Editing a nanobody against ribosomal protein uS5

The starting design is a nanobody that rests all three of its binding loops, the CDRs, against a patch of strands and helices on uS5, a protein of the small ribosomal subunit from Brucella canis. Every structure and binding effect described here is computed, and none is measured.

The target sequence: MAQRERNREERGREERDSEFVDKLVHINRVAKVVKGGRRFGFAALVVVGDQKGRVGFGHGKAREVPEAIRKATEAAKRDMIFVPLRSGRTLHHDVEGRHGAGKVLLRAAPAGKGIIAGGPMRAVFETLGVQDVVAKSLGSSNPYNMVRATFDALKHQMHPKDIAAQRGIKYSTLQARRHDVVGSEE

The starting nanobody: EVQLVESGGGVVQPGGSLRLSCAASGFTYDYILMYWYRQAAGIERELIARIFEDGDIMYVDSVKGRFTISRDNSENTMYLQMNSLRAEDTGLYYCAKYYTDPYGLIEEIWGQGTLVTVSS

Folding the sequences together gives this model.
Amino acid sequence: MAQRERNREERGREERDSEFVDKLVHINRVAKVVKGGRRFGFAALVVVGDQKGRVGFGHGKAREVPEAIRKATEAAKRDMIFVPLRSGRTLHHDVEGRHGAGKVLLRAAPAGKGIIAGGPMRAVFETLGVQDVVAKSLGSSNPYNMVRATFDALKHQMHPKDIAAQRGIKYSTLQARRHDVVGSEE
Amino acid sequence: EVQLVESGGGVVQPGGSLRLSCAASGFTYDYILMYWYRQAAGIERELIARIFEDGDIMYVDSVKGRFTISRDNSENTMYLQMNSLRAEDTGLYYCAKYYTDPYGLIEEIWGQGTLVTVSS
Repeated sequence: MAQRERNREERGREERDSEFVDKLVHINRVAKVVKGGRRFGFAALVVVGDQKGRVGFGHGKAREVPEAIRKATEAAKRDMIFVPLRSGRTLHHDVEGRHGAGKVLLRAAPAGKGIIAGGPMRAVFETLGVQDVVAKSLGSSNPYNMVRATFDALKHQMHPKDIAAQRGIKYSTLQARRHDVVGSEE
Repeated sequence: EVQLVESGGGVVQPGGSLRLSCAASGFTYDYILMYWYRQAAGIERELIARIFEDGDIMYVDSVKGRFTISRDNSENTMYLQMNSLRAEDTGLYYCAKYYTDPYGLIEEIWGQGTLVTVSS
């Protein structure tokens, strides 16, 4: 138990020193119909991030798993999003996301709470750099749908300054309104 | 705390046989996929065989018909039976395993390698 956790931490530290960390979320065997019959291969789902707010996911297919992972990793790096983090640790606000039958609810959490999430969502948060979050899957347990629903939710994260600018009010006014409504929400 | 240990390497004459073992230590886990690789001096590792969790097996053409992969789940061990060995089979043989960790993520783990030398 402890040695496995240390090995994972050391491996993640080494990959972060190279800028990006990757997590392998899913492997499945796939069949491809070609001239002359069927060929079998593998598909991989990989999440990549810099642990500083940038994260992407990718899907790759190949005859063998290592090549599928390399393709998925390259795909993840080509289509990354940036997620503004509160205090570098959590989300700015609660948000839902959907993709296909997948539905997720992401909630900001106080420092020290940790990542409370299923495996596919945990991989996204760990590579993104979130340290405190509560996430719940409310639909399909399919890893692809869970990851895509999580990314749908994350794309809706907005920094309070961006919210203020979008509504045409000063950020200081938005902050004051939040303090004023604490304890009287509803 | 999962570790892979290869064993069974050694020196053998052309046409000889060796049986390699890849034993997992620590917790017992269901594997998703296991590979055998080999690496000759100055060359990148090459995949030579794999076994998937449903028992599906693949061999590369250069070893097909001469090598046989098998497993013993009761001892958490994978085997590679190598027959009709050739000088070109000389190299460091590694096993690799993909398994699901307790968080539901897939982890890749490698052994240290065992040396096979085929020489007259």

Residues are numbered sequentially along each chain, without an antibody scheme. In CDR3, the binder's I106 forms a backbone hydrogen bond with target L24 and lies along the strand through I27, while binder Y98 covers the target's L24, I27, V65 and I69. In CDR1, Y35 hydrogen bonds to target E64 and the backbone of V65. CDR2 supplies salt bridges, from R50 to target E64 and from D54 and D56 to target R29. Each step edits the best design so far, the incumbent.

Do F27L, Y29E, P102W and E107D hurt or help binding? None of these CDR1 and CDR3 residues steadily touches the target beforehand. The edits are predicted to hurt badly, and the starting design stays. The variant has no reliable placement on uS5. Direct contacts don't explain this, though the edits may change the shape of the loops.

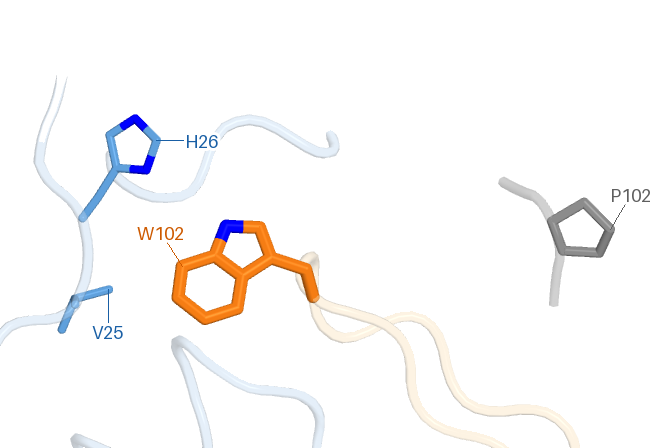
P102W near target V25 and H26, with the old binder laid onto the new pose, the old side chain gray, the new one orange and target residues blue. Each close-up shows one of several predicted models, with close polar atoms joined by dashes; the discussion ignores those that don't recur across predictions.

Is a variant with Y35F, F52Y, D56Q and Y99E a tighter or a looser binder? Y35 holds the target's E64, V65 and P66, F52 lies against target R29 and F42, D56 pairs with that same R29, and Y99 has no steady partner. The prediction is much looser, and the edits are dropped. The binding position becomes uncertain. Phenylalanine lacks tyrosine's hydrogen-bonding hydroxyl, which makes Y35F a suspect, but any of the four could contribute.

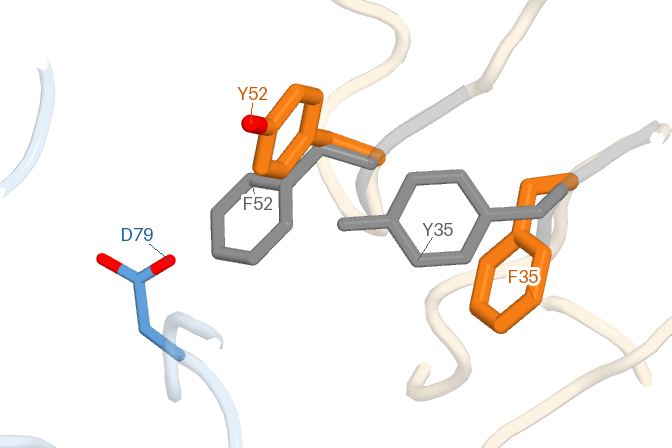
Y35F and F52Y with target D79, the old binder laid onto the new pose.

Suppose I106L and E108A go in, changing the residue that follows the target's L24 to I27 strand and a neighbor with no steady contact. Is binding predicted to drop? Yes, it is, and the incumbent stands. No dependable pose emerges. Leucine is as greasy as isoleucine but branches farther from the backbone, so it may suit the strand pairing less well, though E108A could also be responsible.

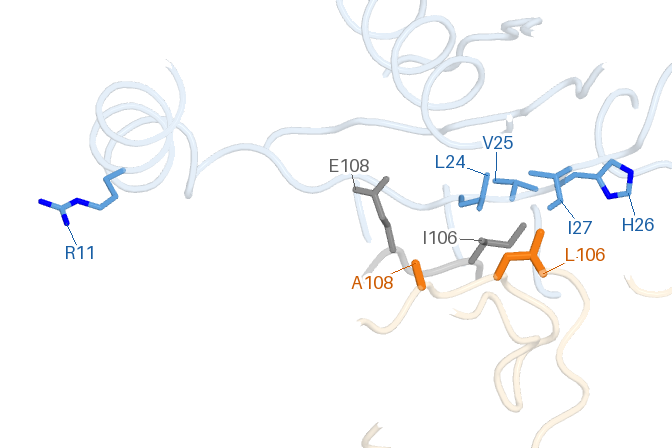
I106L and E108A with target R11 and L24 through I27.

Do F52M and E108L hurt or help? F52 leans on the target's R29 and F42, while E108 has no regular partner. They hurt predicted binding and are set aside. M52 keeps both contacts, but the nanobody shifts. Its Y35 loses the hydrogen bond to target V65, L47 leaves target E64, and R50 leaves target F42. Binder E6 gains a salt bridge and a hydrogen bond with target R4, while binder R45 comes near the like-charged target R11. The losses at the main site plausibly outweigh the gain.

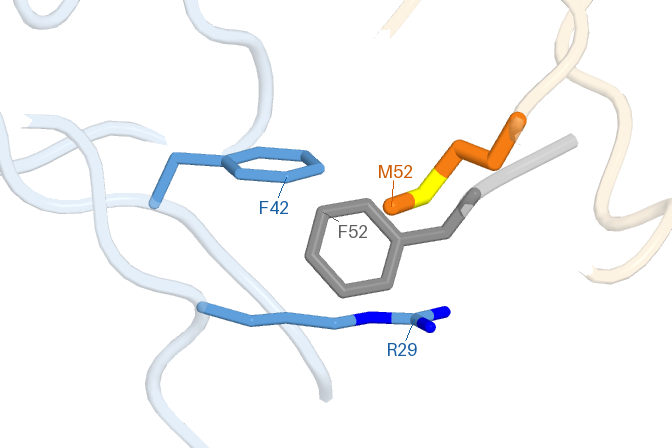
F52M beside target R29 and F42.

Relative to the incumbent, is the F27Q and I106N variant tighter or looser? F27 makes no lasting contact, whereas I106 pairs with the target strand at L24. It is computed to be far looser, so neither edit is kept. The nanobody finds no convincing position. A polar asparagine probably makes a poor neighbor for the target's L24, V25 and I27, although its effect can't be separated from that of F27Q.

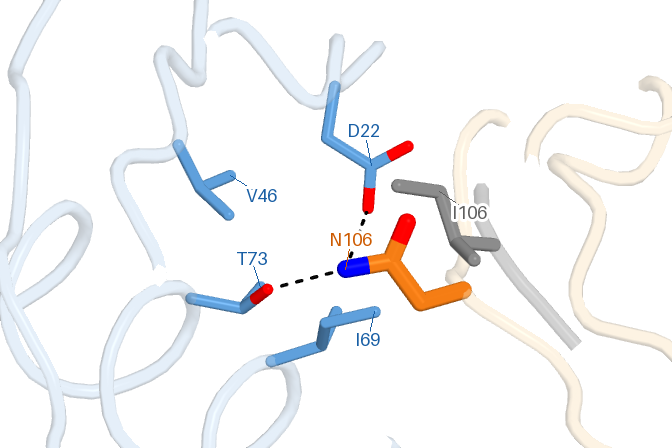
I106N with target D22, V46, I69 and T73, the old binder overlaid on the new pose.

Assume E53N and T100R are introduced, at CDR2 and CDR3 positions that have no steady hold on the target. Is binding predicted to drop? No, it's predicted to rise, and this variant becomes the incumbent. N53 still has no partner, and R100 only grazes the target's V25 and H26. The pose shifts, and binder Y35 now rests against target E64 as well as hydrogen bonding to it. Better seating or the more positive charge may help, but the edited residues' own contacts explain little.

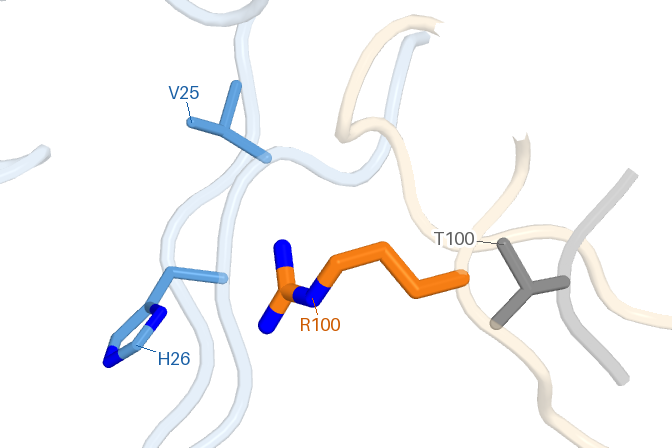
T100R near target V25 and H26.

Do Y35H, F52W, R100S and I106F hurt or help? On the target, Y35 engages E64 through P66, F52 meets R29 and F42, R100 brushes V25 and H26, and I106 follows the L24 strand. The predicted harm is large, and the incumbent stays. The pose is too uncertain to read contacts from. Histidine may fall short of tyrosine's hydrogen-bond partners, and the bulkier side chains at 52 and 106 may crowd the interface.

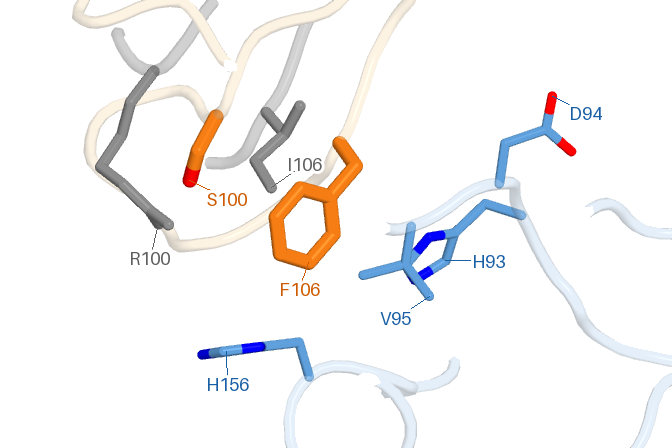
I106F and R100S with target H93, D94, V95 and H156, the old binder laid onto the new pose.

Is the nanobody tighter or looser with L33I, D56I, Y98W and R100I? In the incumbent, L33 touches the target's I27, F42 and V65, and Y98 covers the hydrophobic patch alongside. D56 skims target R29 and F40, as R100 does V25 and H26. It is modelled as much looser, and the edits are discarded. No trustworthy placement appears. Positions 33 and 98 both stay hydrophobic, so if they are to blame, this patch is probably selective about shape.

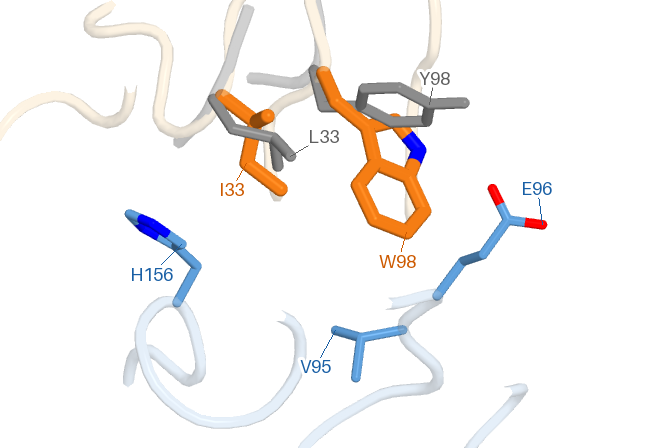
Y98W and L33I with target V95, E96 and H156, the old binder overlaid on the new pose.

Would L33V, F52Q, Y103R and I106K lower predicted binding? L33 and F52 share the target's F42, Y103 lies against target R122 and makes a backbone hydrogen bond to G119, and I106 pairs with target L24. Yes, it falls sharply, and the incumbent remains. The variant has no well-defined binding position. Lysine would bring a charge to a largely hydrophobic strand, and arginine at 103 could repel target R122, though neither is tested alone.

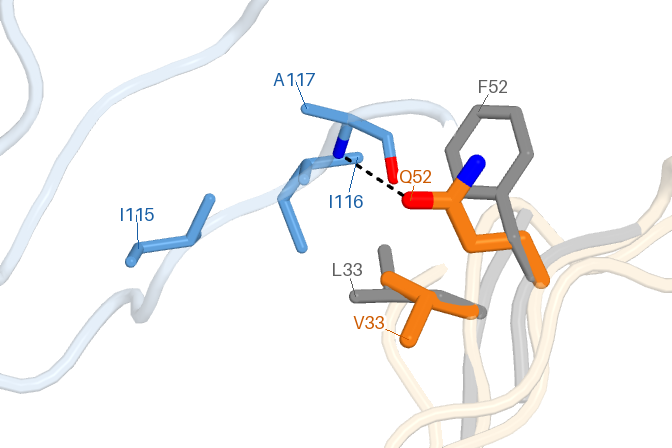
F52Q and L33V with target I115, I116 and A117, the old binder laid onto the new pose.

Do T28I, M34D, F52I and E108V hurt or help? T28 and M34 have no steady contacts, F52 sits against target R29 and F42, and E108 now forms a salt bridge with target R11. They are predicted to help, and all four are carried forward. I52 keeps both neighbors, which suggests that an aromatic ring is unnecessary there. I28, D34 and V108 make no lasting contact, so the R11 bridge is gone, and binder R50 lies less snugly against target E64 while keeping its salt bridge. These contacts don't account for the gain. Position 34 normally points into a nanobody's core, so an aspartate there deserves caution about folding.

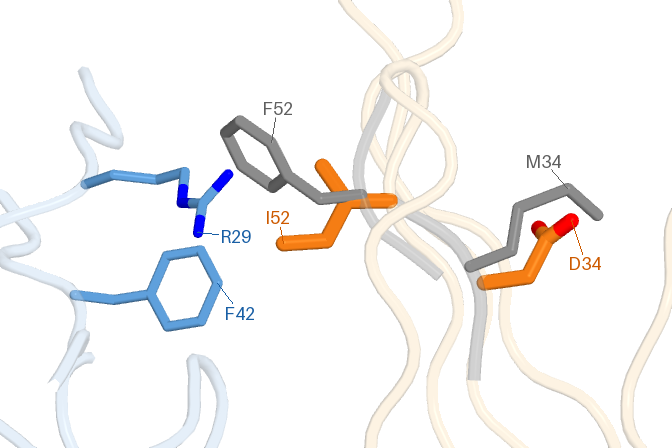
F52I and M34D with target R29 and F42.

Is the Y31D and I52T variant tighter or looser than this new incumbent? Y31 has no regular target partner, and I52 touches the target's R29 and F42. The prediction is tighter, and the variant takes over. D31 also has no partner, and the smaller T52 only just reaches the same pair, while binder L105 gains contact with target V25. A smaller residue at 52 may let CDR3 settle against the strand, but Y31D could matter as much.

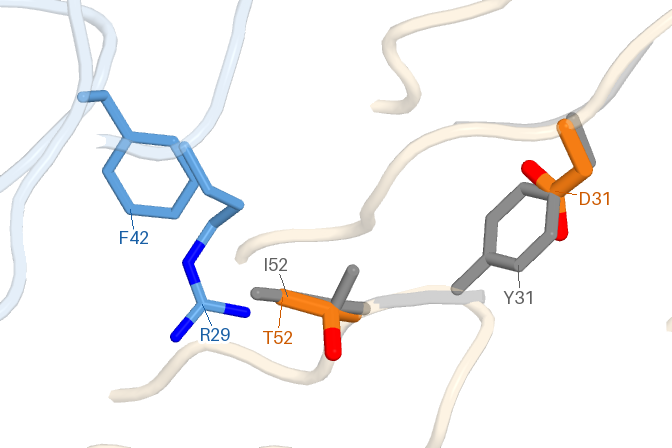
I52T and Y31D with target R29 and F42.

Suppose T52M and P102R are made, where T52 lightly touches target R29 and F42 and P102 has no steady contact. Is binding predicted to drop? No, it's predicted to stay about level, so the incumbent is kept. M52 restores fuller contact with both residues, and the binder's first three residues meet target M1. Meanwhile binder L33 loses target V65, and L105 loses target V25. The gains and losses may simply cancel.

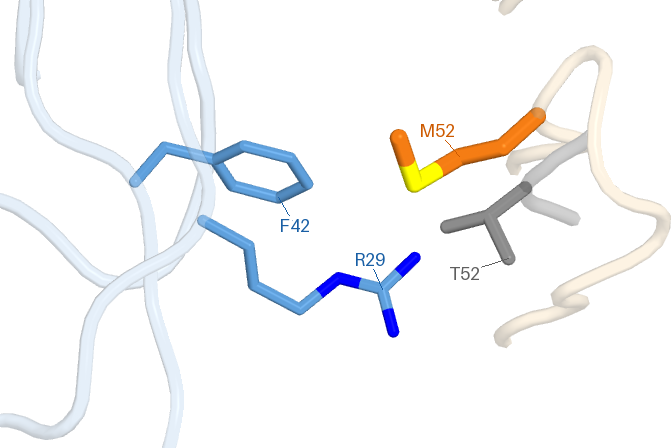
T52M beside target R29 and F42.

Do T52F and R100T, which restore two starting residues, hurt or help? T52 grazes the target's R29 and F42, and R100 grazes its V25 and H26. They hurt predicted binding, and the incumbent holds. F52 presses against R29 and F42 again, while T100 has no steady partner. Binder I32 gains target I27, binder R45 forms a salt bridge with target E5, and L105 trades target V25 for G119. Either edit could cause the decline, but fuller contact at 52 again comes with no predicted benefit.

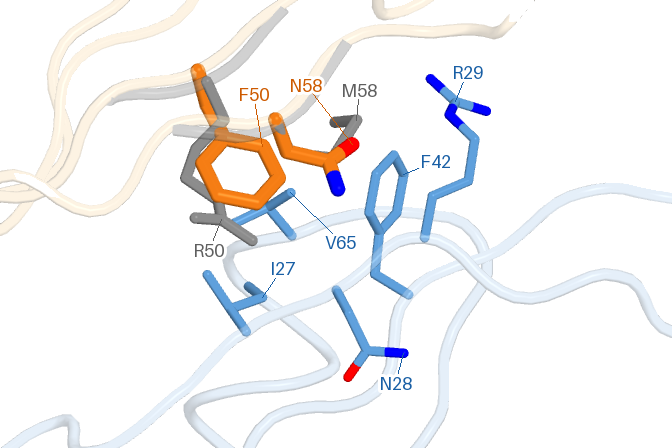
R50F and M58N with target I27, N28, R29, F42 and V65, the old binder overlaid on the new pose.



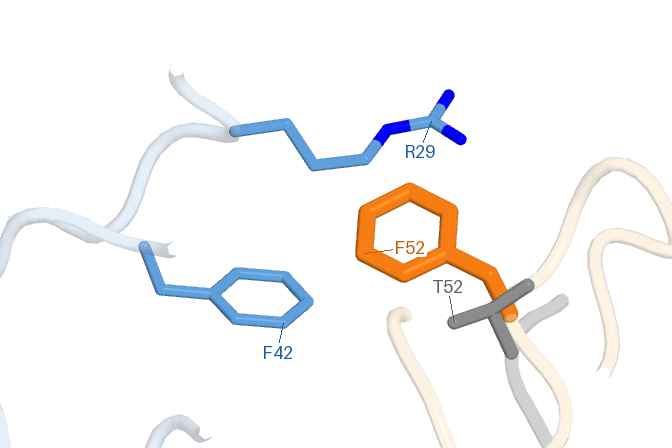
T52F beside target R29 and F42.

The best design overall carries T28I, Y31D, M34D, F52T, E53N, T100R and E108V, and it is predicted to bind far better than the start.

Its sequence: EVQLVESGGGVVQPGGSLRLSCAASGFIYDDILDYWYRQAAGIERELIARITNDGDIMYVDSVKGRFTISRDNSENTMYLQMNSLRAEDTGLYYCAKYYRDPYGLIEVIWGQGTLVTVSS

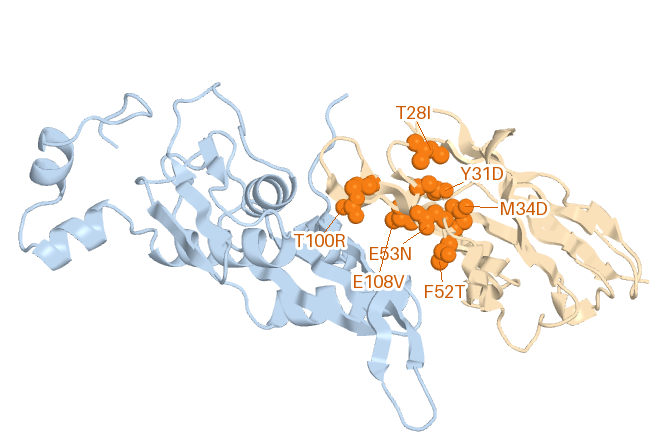
The final complex, with the target pale blue, the binder pale orange and side chains that differ from the start as orange spheres.

One step falls between the T52M and T52F variants, on that same incumbent. Is a variant with R50F, D54E, M58N and G104V tighter or looser? R50 bridges to target E64 and touches F42, M58 rests on that E64, and D54 and G104 skim target R29 and V25 respectively. It is predicted to be far looser and is not kept. It has no reliable pose, possibly because phenylalanine cannot replace the salt bridge.

For this target, the predictions favor a binder that covers the hydrophobic surface around L24, I27, F42 and V65 while giving E64 polar partners. On the nanobody, that means isoleucine at 106 along the target strand, leucines at 33 and 105, and tyrosine at 98. Around target E64, they favor a hydrogen-bonding Y35 and a positive R50, flanked by L47 and M58, while an acidic D56 meets target R29. Position 52 can be as small as threonine, and arginine at 100 is present in every improved design. Avoid disturbing binder positions 33, 35, 50, 98 and 106: every variant that changes one is predicted to bind worse, although always alongside other edits.